A minibinder for a Pseudomonas antibiotic biosynthesis monooxygenase

The starting design is a 91-residue minibinder that lays its second helix against a Pseudomonas antibiotic biosynthesis monooxygenase and pairs its third strand with a target strand. All structures and outcomes here are computed predictions, with nothing measured.

Target sequence: MTLSPTFTSLASLRARNGRSEELGERLLALVEPARRIEGCISHEVLRAPDDPDLWLLQGCWANQAALEHYCDGTCGQCLADVLQGTLVLEARYFTDHA

Starting binder: SLKNIKSPGMRAFISKKVKEAMAQGEKGHVDLTPDGTIRLFAIYDKKKDTYNLIIEVSPKASKEDKNNILRLTMFILQNPLVSEVSTKYLN

Folding the sequences together gives this model.
């Protein structure tokens, strides 16, 4: 591959019934800390416009090491705690291979 | 136990389990832990010619294993045959 790749992380988190507002608060709190990680090009948390229970986490990273640092650091631990709790029904993570 | 996801031994083990899940298709699962609290399924996506992996997490899974699900997910997504990983936290 001759492209100049960046690493995109895309996750879709579905809130359990009645838990979407609290899920959103927990996810939005991660945005500024994530953006401070060296190699973070962008990081955003968005509520799906047509599905109030669905939250989108989108990150663009300069390299694999930056993404791994996100996962291994305090942002990653906080996200893992959110996923283990009572707020999230399903998390889907995507990659751009095609 | 899913501790030490970054170790070469654990990565080889997980890669083998992903291949096993792909081979079994929709009708089977592969246990990632001896007690069956973390299970792996693979669904072939014909349009992309890749697999979607599903990690099923029992509420009885240890906290340590639950803490490693994100790392597990990101490692599986490095596989060029995998385009999606879903995690379902049961109950």
């Amino acid at each position: 591959m001759t492209l100049s790749p960046t690493f995109t992380s895309l996750a879709s988190l579905r809130a359990r019934n009645g838990r979407s507002e609290e899920l959103g608060e927990r996810l939005l709190a991660l945005v500024e800390p994530a953006r401070r990680i060296e190699g973070c090009i962008s990081h955003e948390v968005l509520r799906a416009p047509d599905d109030p229970d669905l939250w989108l986490l989108q990150g663009c990273w300069a390299n694999q090491a930056a993404l791994e640092h996100y996962c291994d650091g305090t942002c990653g631990q906080c996200l893992a705690d959110v996923l283990q709790g009572t707020l999230v029904l399903e998390a889907r993570y995507f990659t751009d291979h095609a | 136990s899913l501790k030490n996801i970054k170790s070469p031994g654990m990565r080889a083990f997980i890669s083998k389990k992903v291949k096993e899940a792909m081979a079994q298709g929709e009708k089977g699962h592969v246990d990632l832990t001896p007690d069956g609290t973390i299970r792996l399924f693979a669904i072939y996506d014909k349009k992309k010619d890749t697999y979607n992996l599903i990690i099923e997490v029992s509420p009885k899974a240890s906290k340590e294993d639950k803490n490693n699900i994100l790392r597990l997910t990101m490692f599986i997504l490095q596989n060029p045959l995998v385009s999606e990983v879903s995690t379902k936290y049961l109950n």

Along the binder's helix, Leu70, Thr73, Met74 and Leu77 gather around target Tyr93, while Lys66 and Asn67 reach target Gln84. Binder Ser83, Val85 and Thr87 make backbone hydrogen bonds to target Thr95, Tyr93 and Ala91, respectively. Salt bridges join binder Lys6 and Arg71 to target Asp72, and binder Glu84 to target Arg92. Each mutant edits the best binder so far, the working design, and is compared with it.

R71K replaces the helix arginine that pairs with target Asp72. Predicted affinity stands level with that of the working design, so arginine stays. The lysine only grazes target Cys71 and Asp72, but binder Tyr89 and Asn91 gain hydrogen bonds to target Leu89 and Arg16, which may offset the lost salt bridge.

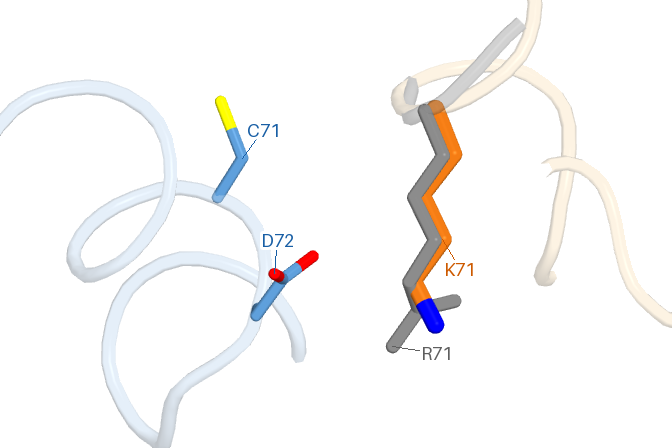
R71K beside target Cys71 and Asp72, with the old side chain gray, the new one orange and target residues blue. Here and below, any dashes link polar atoms that lie close in one sampled model; the discussion ignores those that don't recur across predictions.

V82E puts an acid in place of a loop valine that lightly brushes target Thr95 and His97. The modelled effect on binding is detrimental, and the edit is dropped. The glutamate keeps only faint contact with His97, and binder Ser83 loses its backbone bond to Thr95. The charge may unsettle the loop leading into the paired strand.

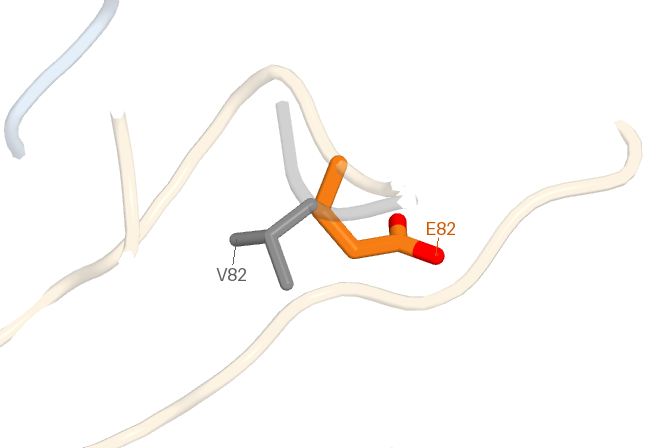
V82E, with no target residue near enough to draw.

T73W enlarges a helix threonine that rests against target Tyr93. Introduced into the working design, it produces a large predicted loss in binding and is discarded. The mutant cannot be placed reliably on the target, perhaps because an indole is too bulky for the space around Tyr93.

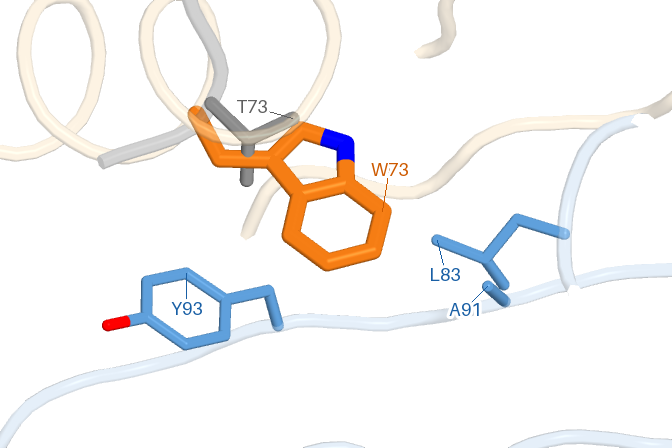
T73W with target Leu83, Ala91 and Tyr93.

Q78K and S86L come together, changing a helix glutamine that skims target Gln64 and Glu68 and a strand serine that lies against target Arg92. The computed interface is likely far worse than the working design's, so the pair is set aside. No dependable binding arrangement emerges, and this mutant alone cannot tell us which edit is responsible.

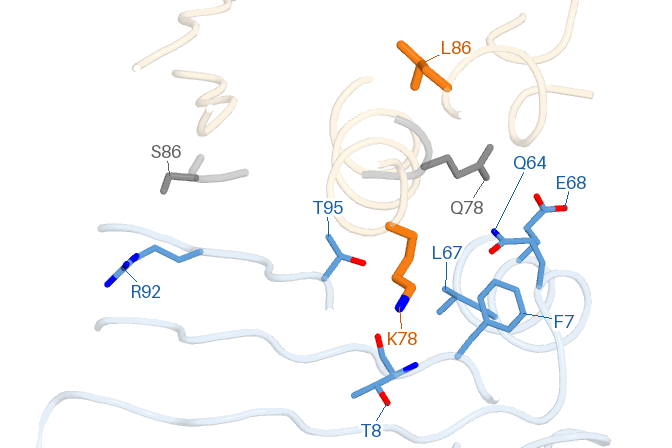
Q78K and S86L laid onto the earlier design's pose, with target residues including Gln64, Glu68 and Arg92.

N67K and Q78K both add lysines to the helix, where Asn67 hydrogen-bonds to target Gln84 and Gln78 sits loosely by target Gln64 and Glu68. Per the model, the pair probably boosts affinity, and this becomes the working design. Lys67 gives up the hydrogen bond and only brushes target Ala80, Asp81 and Gln84. Lys78 settles against Gln64 and forms a salt bridge with Glu68. Binder Tyr89 also gains contact with target Val88 and Leu89, and binder Asn91 with target Arg16. The new charge pair is an attractive explanation, though the edits are not separated here.

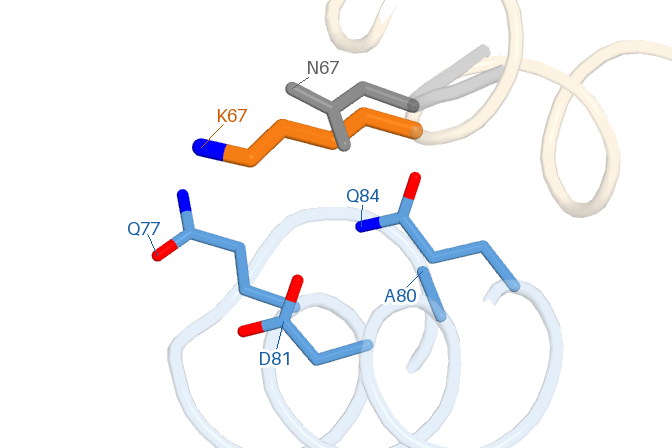
N67K with target Gln77, Ala80, Asp81 and Gln84.

S86L now comes alone, replacing the serine beside target Arg92. Predicted affinity falls far below that of the working design, and serine is retained. The complex has no trustworthy geometry, so contacts cannot explain the loss, but this edit could well account for the earlier result with Q78K and S86L.

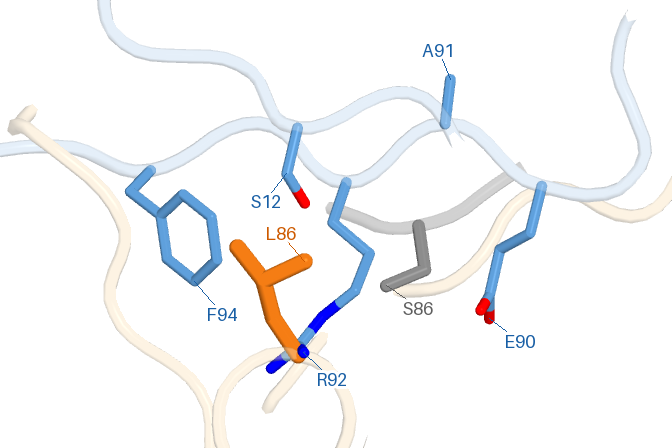
S86L laid onto the earlier design's pose, with target residues including Glu90, Arg92 and Phe94.

S83K alters the loop serine whose backbone bonds to target Thr95. The expected effect on binding is neutral, and the edit is not kept. Lysine preserves that bond, as one would expect of a main-chain interaction. Binder Asn79 and Val82 lose their hydrogen bonds to target His97, while binder Lys6 adds packing against target Asp72.

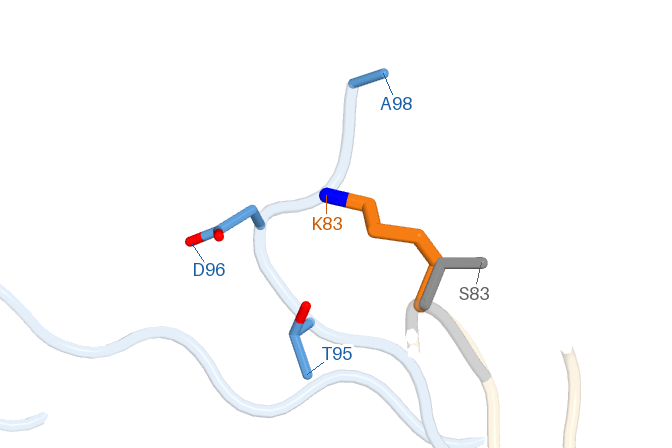
S83K with target Thr95, Asp96 and Ala98.

M74K puts a charge on the helix where methionine nestles against target Cys71 and Tyr93. It produces a loss in modelled binding, so methionine stays. Lysine still reaches Cys71 but lets go of Tyr93, and binder Lys78 no longer leans on target Gln64. This largely nonpolar patch probably cannot repay the cost of stripping water from an amino group.

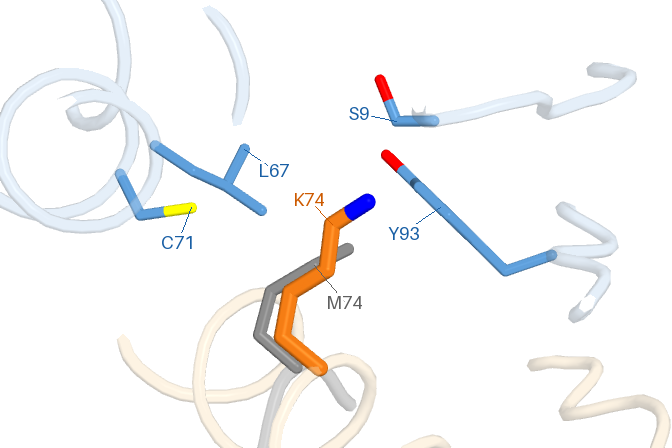
M74K with target Ser9, Leu67, Cys71 and Tyr93.

E84G removes a strand side chain that forms a salt bridge with target Arg92 and lies on target Phe94. The predicted interface is likely as good as before, and the working design is unchanged. Glycine makes only glancing contact with target Tyr93 and Phe94, and binder Leu70 and Asn79 lose interactions with target Cys71 and His97. The salt bridge apparently adds little, perhaps because water competes for both charges.

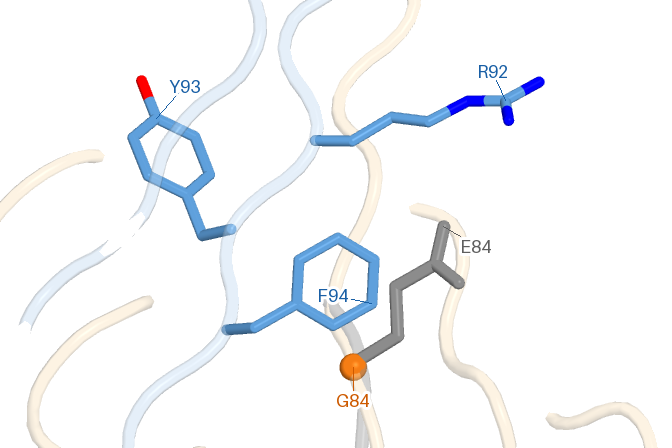
E84G with target Arg92, Tyr93 and Phe94.

S86W puts a large aromatic ring where serine meets target Arg92. Per the model, it probably leaves affinity unaltered, and it is not carried forward. Tryptophan spreads over target Glu90 and Arg92, while the binder loop's bonds to target His97 and the packing of binder Tyr89 against target Gln84 disappear. Gains and losses may cancel. Since tryptophan fits, size alone cannot explain the leucine result.

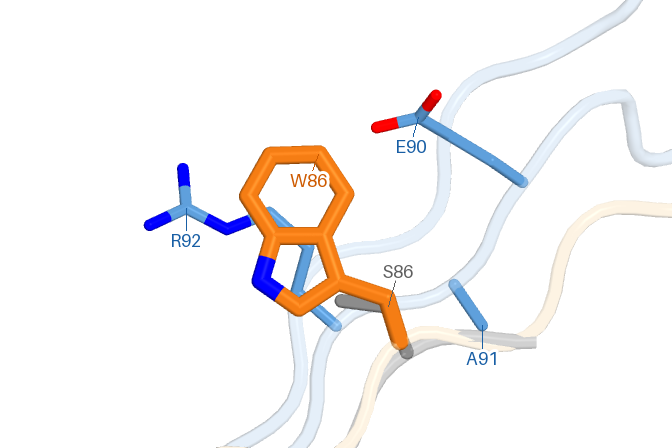
S86W with target Glu90, Ala91 and Arg92.

E84N swaps the glutamate touching target Arg92 and Phe94 for a shorter, neutral amide. Computed affinity stands level with that of the working design, which keeps its glutamate. Asparagine holds on to Phe94 without the salt bridge, and binder Lys78 loses its packing with target Gln64. As with glycine, the charge seems dispensable.

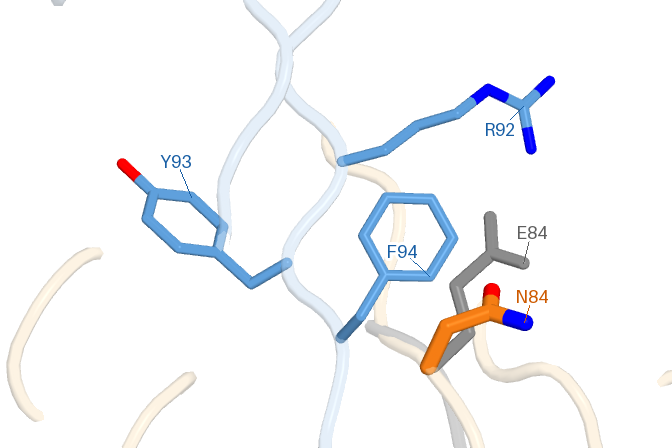
E84N with target Arg92, Tyr93 and Phe94.

V85D changes the strand valine whose backbone pairs with target Tyr93. The predicted effect on binding is severely detrimental, and the edit is rejected. There is no reliable docked structure to inspect. Aspartate is a poor strand former and would bring a charge close to the hydrophobic cluster, either of which could disrupt the pairing.

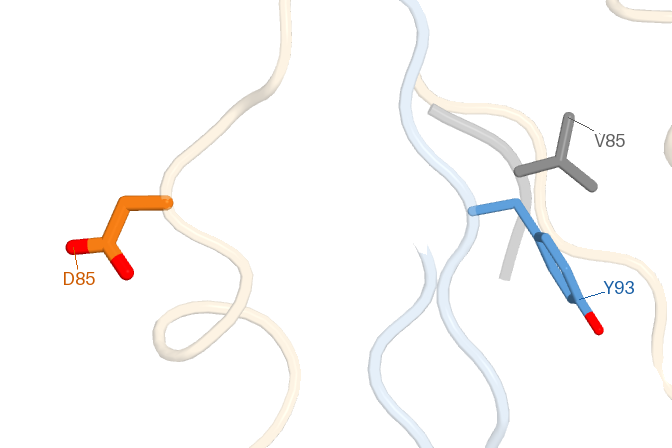
V85D laid onto the earlier design's pose, with target Tyr93.

I38M lies in the binder's first strand, where isoleucine has no lasting contact with the target. It produces a predicted gain in binding and joins the working design. Methionine makes no steady contact either, but binder Leu70 now rests against target Gly76. Repacking within the binder might adjust the helix, though direct contacts do not explain the gain.

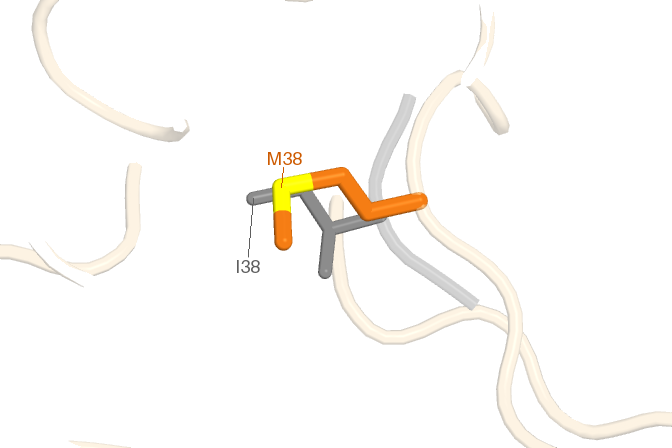
I38M, with no target residue near enough to draw.

T87V trades a hydroxyl for a methyl on the strand residue whose backbone bonds to target Ala91. The computed interface is likely better than the working design's, and valine is adopted. The backbone bond survives and the side chain now meets target Tyr93, although binder Ser86 loses its packing against target Arg92. Valine keeps the branched shape that suits a strand and probably extends the nonpolar cluster around the tyrosine.

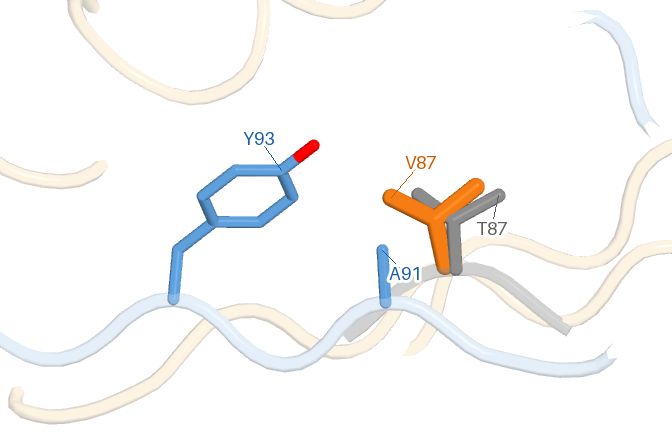
T87V with target Ala91 and Tyr93.

K67N restores the original asparagine in place of a lysine that hovers near target Ala80, Asp81 and Gln84. Modelled affinity probably does not change, so Lys67 remains. Asparagine recovers its hydrogen bond to Gln84, binder Lys66 bonds to that residue's backbone, and binder Tyr89 adds packing with target Leu89. Since either residue serves here, Q78K probably supplied the earlier pair's gain.

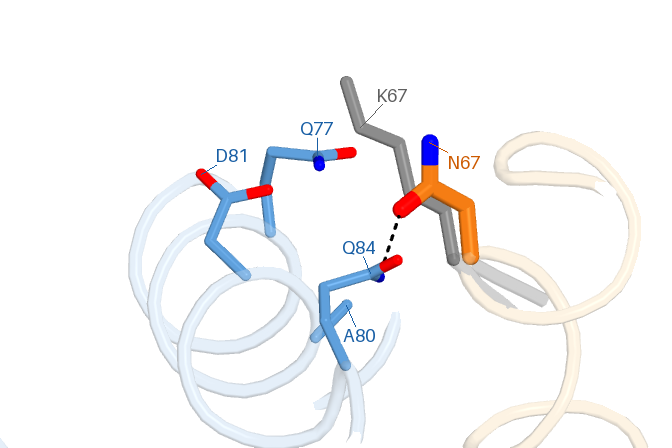
K67N with target Gln77, Ala80, Asp81 and Gln84.

V87G and K88F change strand neighbours: the valine bonds to target Ala91 and touches target Tyr93, and the lysine lies along target Glu90. Predicted affinity stands far below that of the working design, and neither edit is kept. Glycine retains the backbone bond but loses Tyr93, while phenylalanine still contacts Glu90. Binder Tyr89 loses its hydrogen bond to target Leu83 and its packing with target Gln84 and Gly85. A cavity and a floppier strand are plausible causes, but the phenylalanine could also contribute.

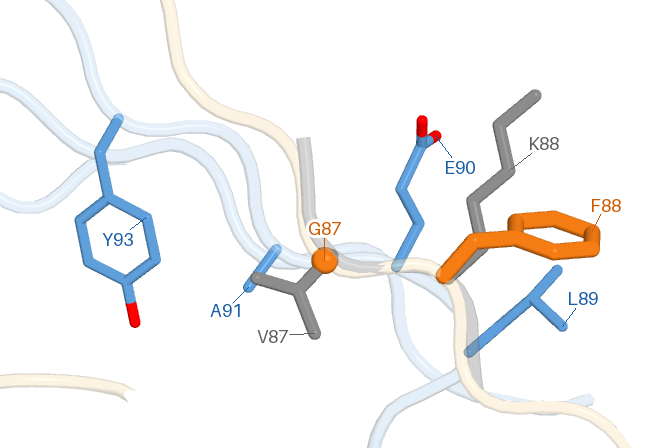
V87G and K88F with target Leu89, Glu90, Ala91 and Tyr93.

K6H replaces the loop lysine that forms a salt bridge with target Asp72. The computed effect on binding is neutral, and lysine stays. Histidine hydrogen-bonds to the same aspartate, suggesting that a polar partner is enough here.

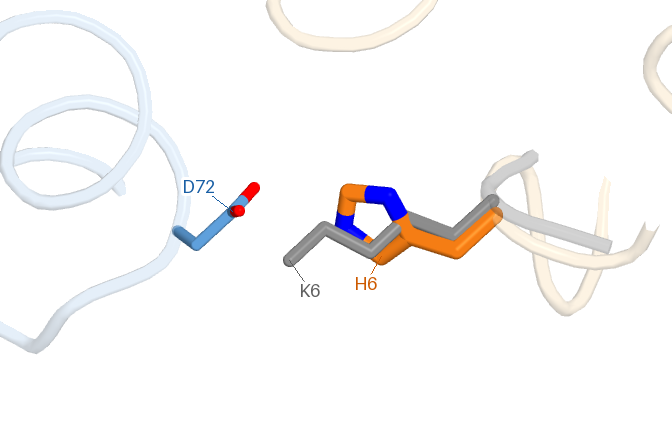
K6H with target Asp72.

The best design overall carries I38M, N67K, Q78K and T87V. It is predicted to bind far better than the start, with a confidently modelled interface.

Final binder: SLKNIKSPGMRAFISKKVKEAMAQGEKGHVDLTPDGTMRLFAIYDKKKDTYNLIIEVSPKASKEDKKNILRLTMFILKNPLVSEVSVKYLN

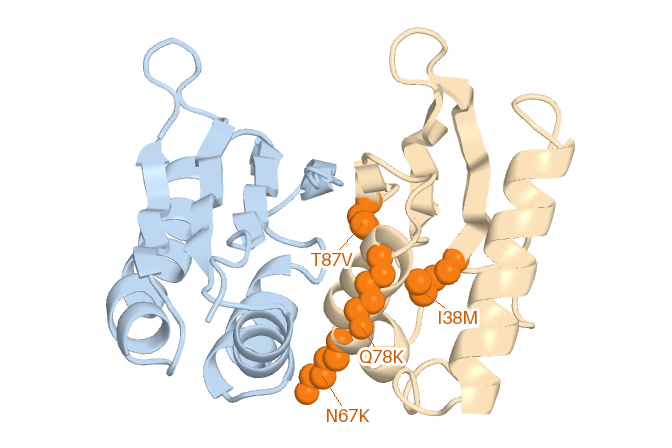
The final complex, with the target pale blue, the binder pale orange and side chains that differ from the start as orange spheres.

For this target, the predictions favor a binder that pairs its backbone along target Leu89 to Thr95 and surrounds target Tyr93 with mostly nonpolar side chains. On the binder, that means Leu70, Met74 and Leu77 with a compact residue at 73, valines at 85 and 87, and Tyr89 against target Leu83 to Val88. They also favor a lysine at binder position 78 facing target Glu68, and methionine at 38, away from the interface.

Binder positions 6, 67, 71, 83 and 84 accept the substitutions tried, so not every salt bridge needs preserving. The changes to avoid in the binder are charge at 74, acids at 82 or 85, great bulk at 73, leucine at 86 (although tryptophan is tolerated), and glycine at 87 combined with phenylalanine at 88.